The target was a Rieske domain-containing protein from Nitrososphaerota, possibly a single domain of it: MPRNHILHRICSSEKIKDNTFQLFTVDDTDIVVGRRNGKLFAFNNSCPHRGASLSKGELKEDNIVCYMHGYEFNVFTGKLENMKSWKKQDTWLEQNPEWRKAGDLVLYPVSEKNGSIFVDI

The starting binder was a 116-residue nanobody, numbered here sequentially along its chain: EVQLVESGGGLVQPGRSLTLSCAASGFDVDDYDNGWYRQAPGKQRELVAAIMGEETMYADSVKGRFTISRDNAKNSIYLQMNSLRPEDTALYYCAAEQFRRDPLYWGQGTQVTVSS

Predicted structure:
Amino acid sequence: MPRNHILHRICSSEKIKDNTFQLFTVDDTDIVVGRRNGKLFAFNNSCPHRGASLSKGELKEDNIVCYMHGYEFNVFTGKLENMKSWKKQDTWLEQNPEWRKAGDLVLYPVSEKNGSIFVDI
Amino acid sequence: EVQLVESGGGLVQPGRSLTLSCAASGFDVDDYDNGWYRQAPGKQRELVAAIMGEETMYADSVKGRFTISRDNAKNSIYLQMNSLRPEDTALYYCAAEQFRRDPLYWGQGTQVTVSS
């Protein structure tokens, strides 16, 4: 069966400055929309690792860095690029292999038309 | 001022239950991973239970007996301890940790003593 895709106008193009990102709520879904070196990206706000808000993180080159555990995800491919542990073995849950696993970002198609940014959710 | 204050410890008989509470101020617990640690005399401090986002983990020695939980509205972390054993006797600490914050925030601890 065909998917139902809804194209949402998020904001004006000028609202998203280069090398920045912002949180938006579309219906009941929190998303991050941003721009890196002129290219738009959009993804679900929930960190694939343990659900922390990615909007509280930082953009490091092409990666969004989650503030909770320092996991880095490429904003264009969604792929997990780096995971960190700041605890020594046996003193923190991050050392457990099951707890260190994370999926990829949930990406949304994003476009720019007539001075507005749209996201397909 | 950042604080973590543990309470709820005491002297109990084996097989009984206790609930430990940890009240946080100066930061929001849901921006951190939260854990309960314990230290018995002459031993190293060990992780007992942790809550990371919606996931929990427990030391093998307490699985099935202890439950960690978090109440964001009260900015508090709890440890429900059932079927207590003498080897659970220790000073119990609440802790909070985040990637960008080092060192850990620690409470002062609350004593649990399990004895006949």

Let's get our bearings on the target. The site included a loop carrying Tyr67, Met68 and His69, a hydrophobic group of helical residues in Trp92, Leu93 and Trp99, and another loop bearing Trp86. Arg50, Lys56 and Lys87 supplied positive charge.

All the structures and binding outcomes you will meet were computed, and none was measured. Each candidate was built from the best design so far, which I'll call the template, and compared with it.

## Candidate 1: Arg100→Met

In our computational screen, Arg100→Met in CDR3 was predicted to strengthen binding. The starting nanobody could not be placed reliably on the target, so we have no earlier contacts to compare. Met100 lay against target Gly57, Glu58 and Tyr67, and its backbone hydrogen-bonded to that of Tyr67. A flexible, uncharged side chain plausibly suited this surface better than arginine, with the target's positive Lys56 nearby. This candidate became the template.

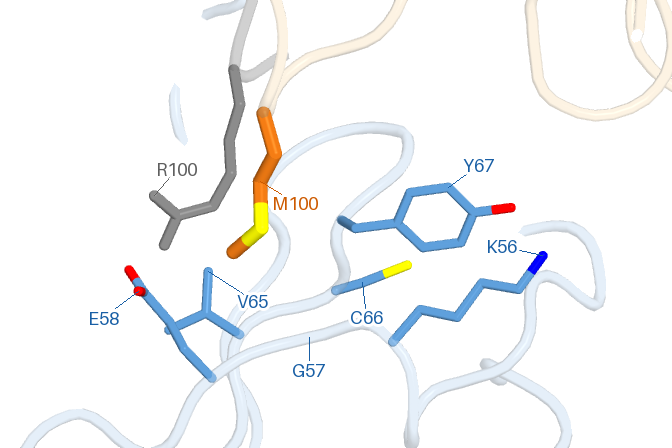
Arg100→Met, with the old side chain in gray, the new one in orange, and target residues including Gly57, Glu58 and Tyr67 in blue. Each close-up shows one of several predicted models, with close polar atoms joined by dashes; only those that persist from model to model count as bonds in the text.

## Candidate 2: Gln98→Met + Phe99→His

With Gln98→Met + Phe99→His, both in CDR3, predicted affinity fell far below the template's. Gln98 had rested on target Tyr67 and Met68, while Phe99 had made backbone hydrogen bonds to both and packed against target Met68, His69, Gly70 and Lys84. The variant had no dependable pose. Trading phenylalanine for a smaller, more polar ring may have hurt, but we cannot separate the two substitutions. Neither was kept.

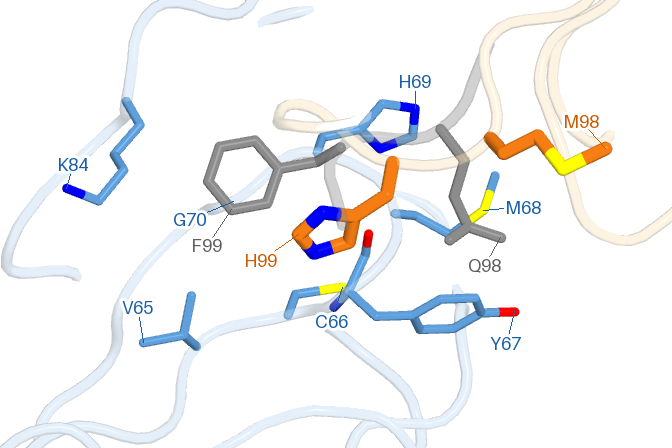
Gln98→Met + Phe99→His, laid onto the template's pose beside target Tyr67, Met68, His69 and Lys84.

## Candidate 3: Glu55→Leu + Glu97→Ala

Introducing Glu55→Leu in CDR2 + Glu97→Ala in CDR3 gave essentially no shift in predicted binding. Position 55 exchanged a salt bridge to target Arg50 for packing against target Arg50 and Trp99. Glu97 had leaned on target Trp92, whereas alanine only grazed target Met68. The nanobody also moved, and its framework Leu47 gained a backbone hydrogen bond to Trp92. Gains and losses may have cancelled, and the template stayed as it was.

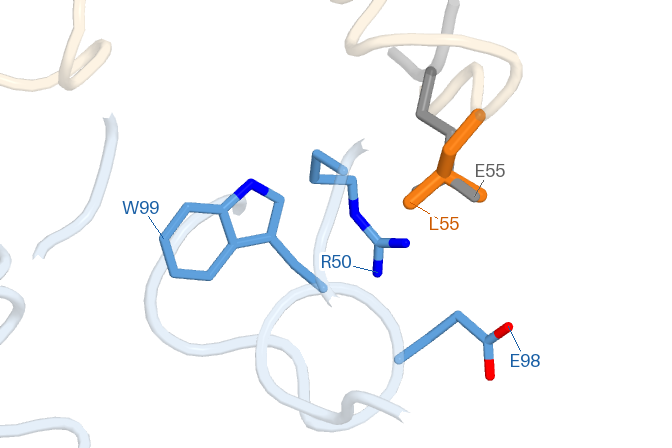
Glu55→Leu beside target Arg50, Glu98 and Trp99.

## Candidate 4: Glu54→Gly + Met57→Glu + Phe99→Tyr

Modelled engagement of the target intensified with Glu54→Gly + Met57→Glu + Phe99→Tyr. In CDR2, position 54 had no stable contact before or after, while Glu57 kept methionine's packing on target Trp92 and added Leu93. In CDR3, Tyr99 preserved the backbone hydrogen bonds and the packing on target His69 and Gly70, but now touched Trp86 in place of Met68 and Lys84. Binder Met52 also gained a backbone hydrogen bond to target Trp99. No single substitution can take the credit, and all three entered the template.

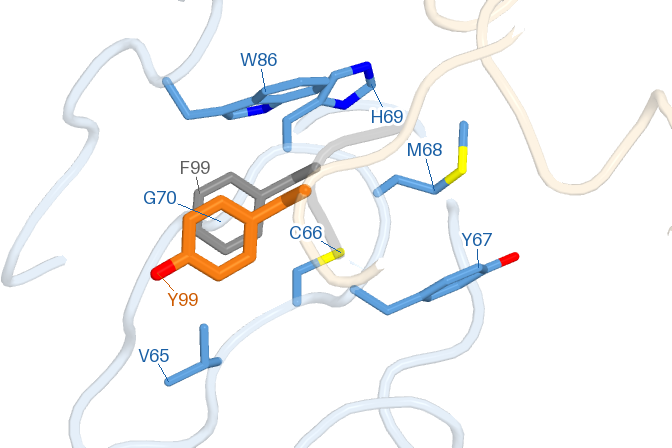
Phe99→Tyr among target Tyr67, Met68, His69, Gly70 and Trp86.

## Candidate 5: Glu97→Gly

Glu97→Gly in CDR3 was predicted to weaken binding sharply. In this template Glu97 formed a salt bridge with target Lys87. Glycine merely brushed target Met68, the pose moved, and binder Asp31 and Met52 lost hydrogen bonds. Remember, though, that alanine was tolerated here in candidate 3, on an earlier template and with a partner substitution. Glycine may therefore have loosened the loop as well as removing the charge. The template kept Glu97.

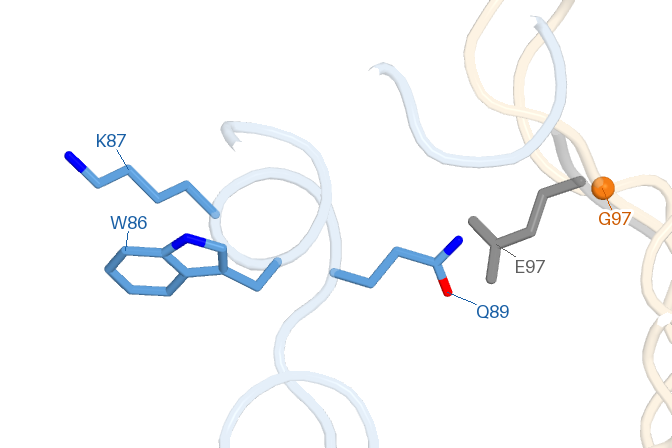
Glu97→Gly near target Trp86, Lys87 and Gln89.

## Candidate 6: Asp31→Trp + Tyr32→Trp + Glu97→Leu

For Asp31→Trp + Tyr32→Trp + Glu97→Leu, computed affinity was greatly diminished, and no reliable pose emerged. In CDR1, Asp31 had made a salt bridge to target Lys56 and a hydrogen bond to target Tyr67, while Tyr32 had hardly reached the target. With Glu97 replaced too, two acidic partners of target lysines were gone. That loss, or the added bulk, could explain the result. The candidate was dropped.

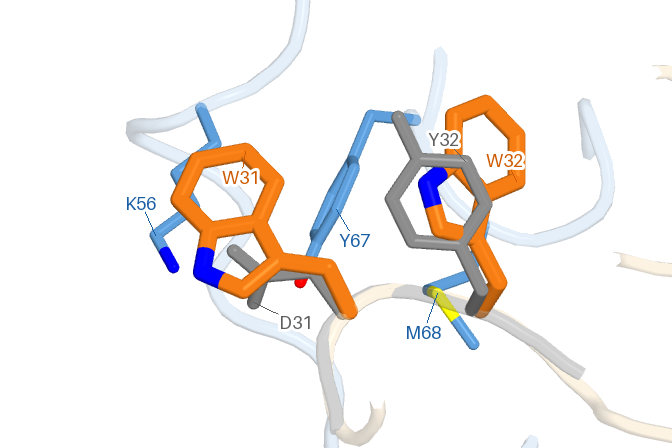
Asp31→Trp + Tyr32→Trp, laid onto the template's pose near target Lys56, Tyr67 and Met68.

## Candidate 7: Tyr32→Trp + Tyr58→Leu + Gln98→Val

Bringing in Tyr32→Trp + Tyr58→Leu + Gln98→Val, one in each CDR, produced a steep decline in predicted binding. The two tyrosines had only skimmed target Met68 and Trp92, respectively, while Gln98 had packed on target Tyr67 and Met68. The variant could not be placed with confidence. A short, branched valine might not reproduce glutamine's reach, although either tyrosine could also have mattered. Nothing was carried forward.

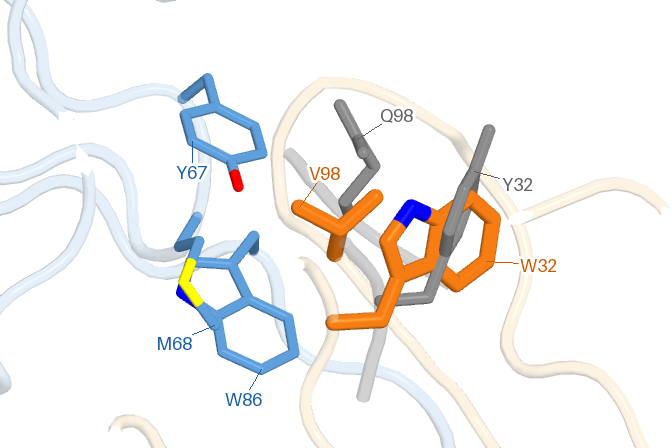
Tyr32→Trp + Gln98→Val with target Tyr67, Met68 and Trp86.

## Candidate 8: Asp30→Trp + Met52→Asp

Predicted engagement waned with Asp30→Trp + Met52→Asp. Position 30 in CDR1 made no lasting contact in either form. In CDR2, Met52 had packed against target Leu93 and Trp99, whereas Asp52 formed a salt bridge with target Arg50 and a hydrogen bond to Trp99. Binder Glu57 also lost its contact with Leu93. The polar contacts perhaps failed to repay the lost packing, and the template stood.

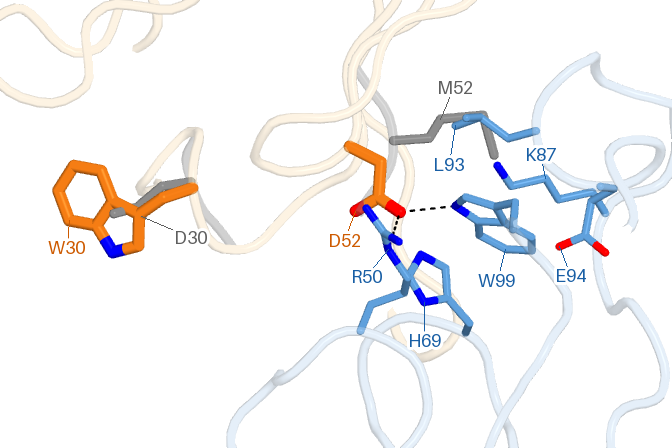
Asp30→Trp + Met52→Asp, with target residues including Arg50, Leu93 and Trp99.

## Candidate 9: Tyr32→Arg + Glu57→Asp + Tyr58→Asp

Our screen predicted much weaker binding for Tyr32→Arg + Glu57→Asp + Tyr58→Asp. Yet Asp57 still packed on target Trp92 and Leu93, and binder positions 32 and 58 remained at the fringe of the interface. The contacts don't explain a loss this large. The substitutions were discarded.

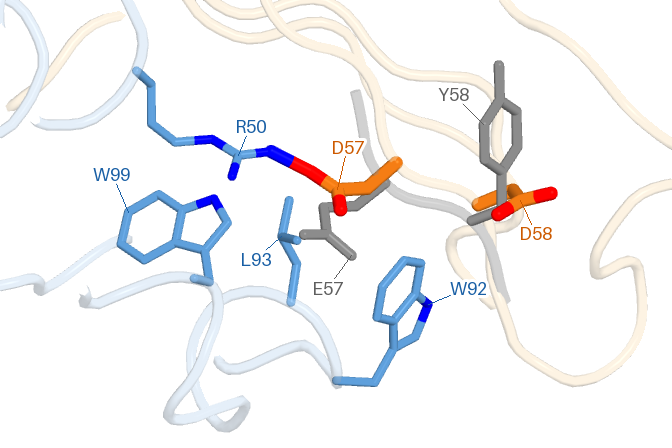
Glu57→Asp + Tyr58→Asp near target Arg50, Trp92, Leu93 and Trp99, with the template laid onto the new pose.

## Candidate 10: Asp31→Trp + Met52→Tyr

With Asp31→Trp + Met52→Tyr, expected affinity dropped far below the template's. Asp31 had held target Lys56 and Tyr67, and Met52 had rested on target Leu93 and Trp99. With large rings at both positions, no convincing pose remained. This was the second such result involving Asp31→Trp, which casts suspicion on that substitution without isolating it. The template was unchanged.

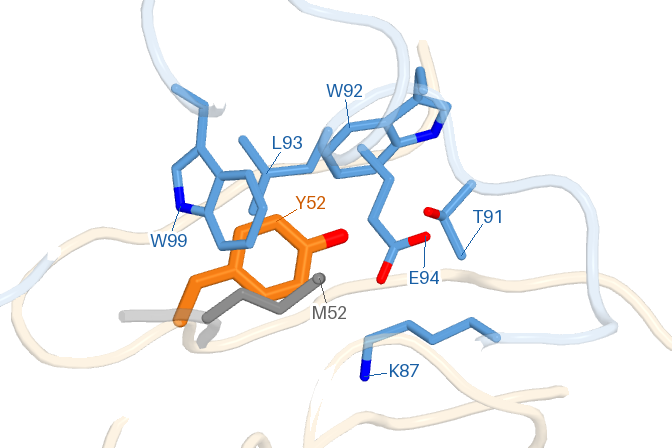
Met52→Tyr, laid onto the template's pose among target Trp92, Leu93, Glu94 and Trp99.

## Candidate 11: Met52→Asp

Introducing Met52→Asp alone brought a decline in predicted binding. Aspartate engaged target Arg50 through a salt bridge, packing and a backbone hydrogen bond, and it hydrogen-bonded to target Trp99, but methionine's hydrophobic contacts were gone. Notice that binder Glu55 already paired with Arg50 in the template. A second carboxylate there may have added little attraction and some repulsion. Met52 stayed in the template.

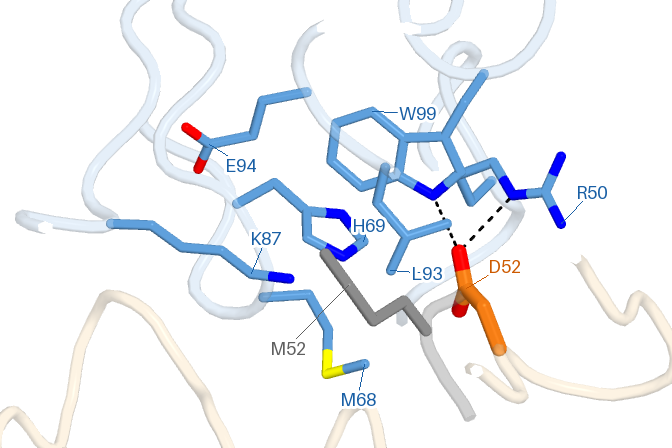
Met52→Asp with target Arg50, His69, Leu93 and Trp99.

## Candidate 12: Glu55→Gly

Computed engagement by the Glu55→Gly variant weakened. Glu55 had offered CDR2 a salt bridge to target Arg50 and packing on target Trp99, and glycine made no consistent contact. Binder Asp31 and Met52 lost hydrogen bonds, although Asp33 and Leu47 gained contacts. With methionine at position 52, there was probably nothing to take over at Arg50. This candidate was set aside.

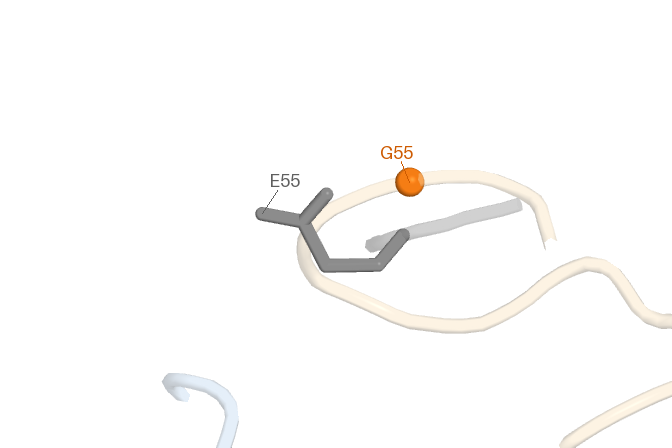
Glu55→Gly, with the template laid onto the new pose and no target residue near enough to draw.

## Candidate 13: Tyr58→Val

Tyr58→Val in CDR2 was predicted to weaken binding severely. Both side chains made only glancing contact with target Trp92, so the changes lay elsewhere. Binder Met52 lost its hydrogen bond to target Trp99, binder Glu57 traded target Leu93 for Trp99, and binder Met100 came off target Gly57. I would infer that Tyr58 supported the nanobody's own shape, which might also bear on candidates 7 and 9. The tyrosine was retained.

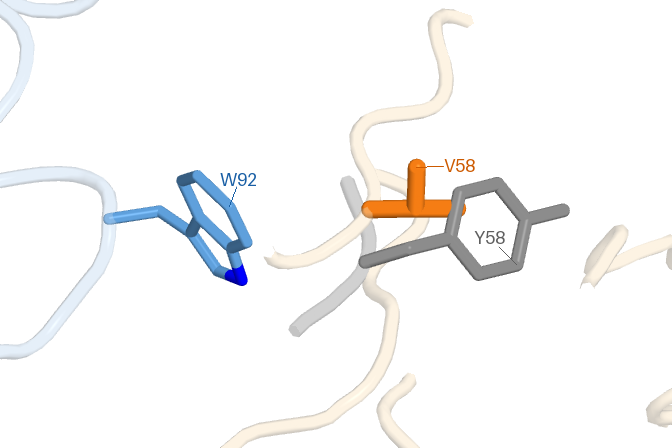
Tyr58→Val beside target Trp92.

## Candidate 14: Tyr58→Asp + Gln98→Arg + Tyr99→Trp

For Tyr58→Asp + Gln98→Arg + Tyr99→Trp, predicted affinity diminished against the template. Position 58 lost its faint contact, while Arg98 kept glutamine's packing and added a backbone hydrogen bond to target Lys88. The binder's new Trp99 remained on the target's Met68 loop but touched Ser85 instead of Trp86. The pose shifted, and binder Glu57 left target Trp92 and Leu93. The loss was milder than in other candidates lacking Tyr58, so the CDR3 substitutions may have partly compensated. None was kept.

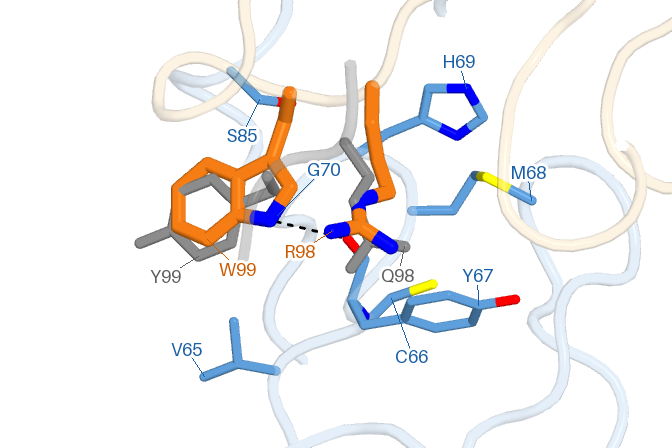
Gln98→Arg + Tyr99→Trp against target Tyr67, Met68, His69, Gly70 and Ser85.

## Candidate 15: Met52→Asp + Glu55→Leu

Combining Met52→Asp + Glu55→Leu gave a large decline in modelled binding. Asp52 took over the salt bridge to target Arg50 and hydrogen-bonded to target His69, and both new residues packed on target Arg50 and Trp99. The nanobody shifted, and its Tyr99 lost contact with target Trp86. Leu55 had been tolerated in candidate 3, so its bulk may have been awkward specifically beside Asp52. The template held.

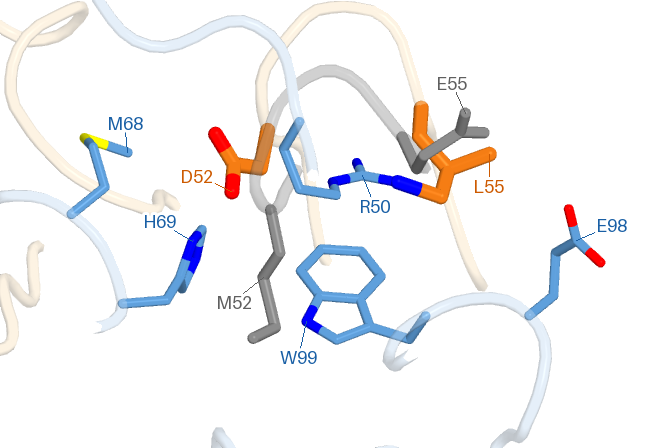
Met52→Asp + Glu55→Leu near target Arg50, His69 and Trp99, with the template laid onto the new pose.

## Candidate 16: Met52→Asp + Glu55→Gly

Predicted engagement intensified with Met52→Asp + Glu55→Gly, even though each substitution alone had lowered it. Asp52 formed the salt bridge to target Arg50 and a hydrogen bond to target Trp99, while Gly55 scarcely touched Arg50. Binder Asp33 gained packing on target Met68 and Trp86, and binder Leu47 gained a backbone hydrogen bond to target Trp92.

My reading is that aspartate replaced the charge that glycine removed, while glycine cleared away a competing side chain without adding leucine's bulk. The pair entered the template.

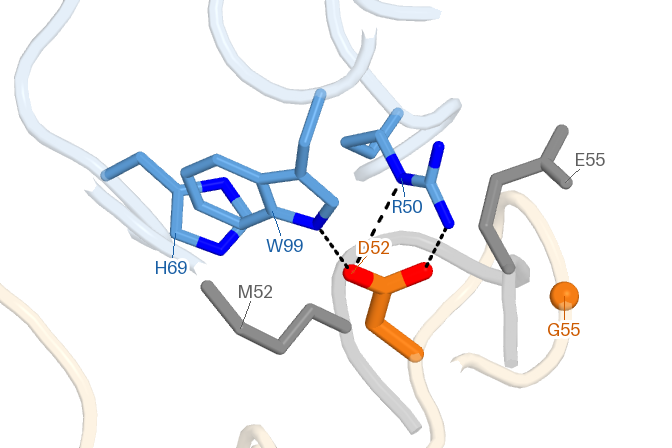
Met52→Asp + Glu55→Gly near target Arg50, His69 and Trp99, with the preceding template laid onto the new pose.

## Candidate 17: Ala50→Leu + Gly55→Pro + Tyr99→Gly

In the screen, Ala50→Leu + Gly55→Pro + Tyr99→Gly was predicted to weaken binding greatly. Two marginal CDR2 contacts became firmer, as Leu50 packed on target Leu93 and Pro55 made a backbone hydrogen bond to target Arg50. Gly99 kept its backbone hydrogen bonds but lost the ring's packing on target His69, Gly70 and Trp86. Binder Asp33 and Glu97 also came away from Trp86. The missing ring is a plausible cause, though it was never tested alone. The candidate was dropped.

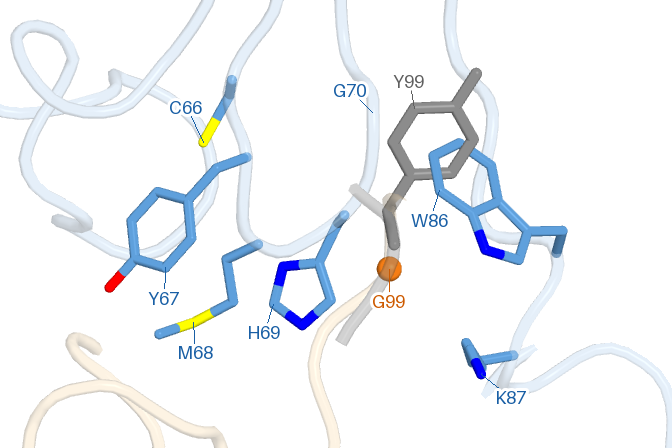
Tyr99→Gly with target Tyr67, Met68, His69, Gly70 and Trp86.

## Candidate 18: Asp31→Val + Gln98→Ile

With Asp31→Val + Gln98→Ile, computed affinity fell steeply, and no trustworthy pose was found. Valine could not reproduce Asp31's salt bridge to target Lys56 or its side chain's hydrogen bonding, and branched isoleucine may have fitted poorly where Gln98 had lain on target Tyr67 and Met68. Either could have been responsible, and both original residues stayed.

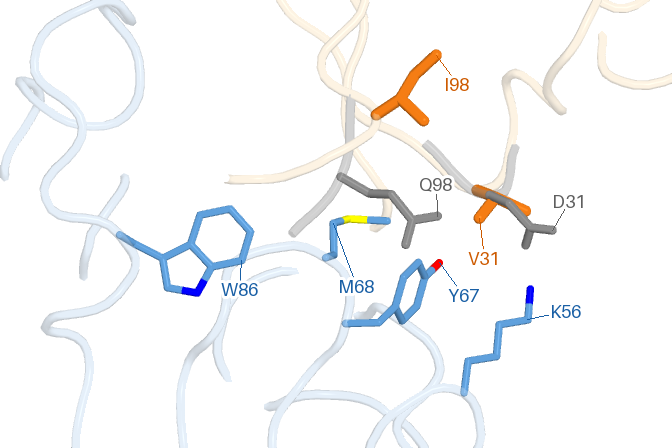
Asp31→Val + Gln98→Ile with target Lys56, Tyr67, Met68 and Trp86.

## Candidate 19: Met100→Asn

Introducing Met100→Asn in CDR3 lowered predicted binding. Methionine had stretched across target Gly57, Glu58, Val65 and Tyr67, whereas asparagine held no stable contact. Next door, binder Tyr99 lost its backbone hydrogen bond to Tyr67. A short, polar side chain apparently could not cover this patch, and Met100 was retained.

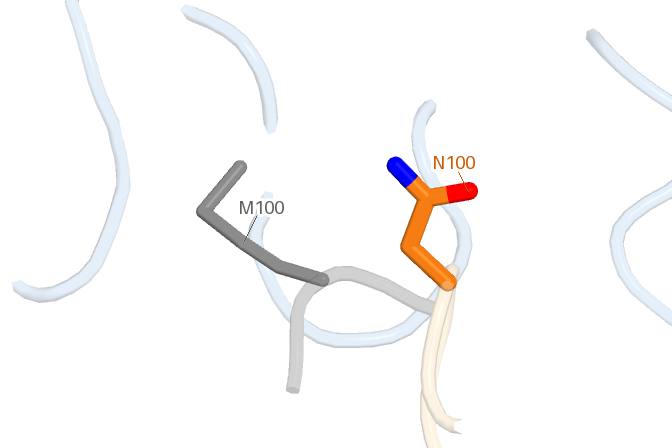
Met100→Asn, with the template laid onto the new pose and no target residue close enough to show.

## The design and its lessons

The best design overall was candidate 16: EVQLVESGGGLVQPGRSLTLSCAASGFDVDDYDNGWYRQAPGKQRELVAAIDGGGTEYADSVKGRFTISRDNAKNSIYLQMNSLRPEDTALYYCAAEQYMRDPLYWGQGTQVTVSS

It carried Met52→Asp + Glu54→Gly + Glu55→Gly + Met57→Glu + Phe99→Tyr + Arg100→Met. It was predicted to bind far better than the start, although confidence in its modelled interface was only moderate.

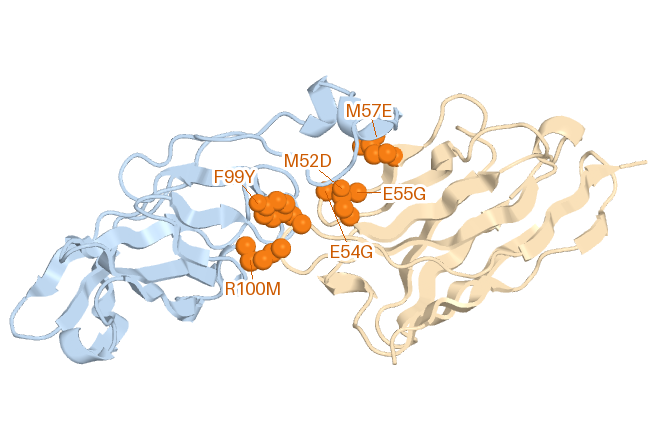
The final complex, with the target in pale blue, the binder in pale orange, and side chains that differ from the start as orange spheres.

So what did this target want? In CDR3, the predictions favored backbone pairing with target Tyr67 and Met68, supported by glutamine at 98, an aromatic ring such as tyrosine at 99, and a long, nonpolar methionine at 100.

Around that core, they favored acidic residues facing the target's positive charges: binder Asp31 with Lys56, binder Glu97 with Lys87, and binder Asp52 and Glu57 with Arg50. Asp52 helped only when accompanied by glycine at 55, and in that design binder Gly54 paired with the backbone of Arg50. Binder Asp33 lay against target Met68, His69 and Trp86, while binder Leu47, Glu57 and Ala59 covered the patch around target Trp92.

The predictions disfavored glycine at binder position 97, asparagine or arginine at 100, and glutamate or leucine at 55 beside Asp52. Hydrophobic replacements for Asp31 and branched ones for Gln98 also fared badly, though they were tested only in combinations. Finally, the predictions favored keeping binder Tyr58, even though it hardly touched the target.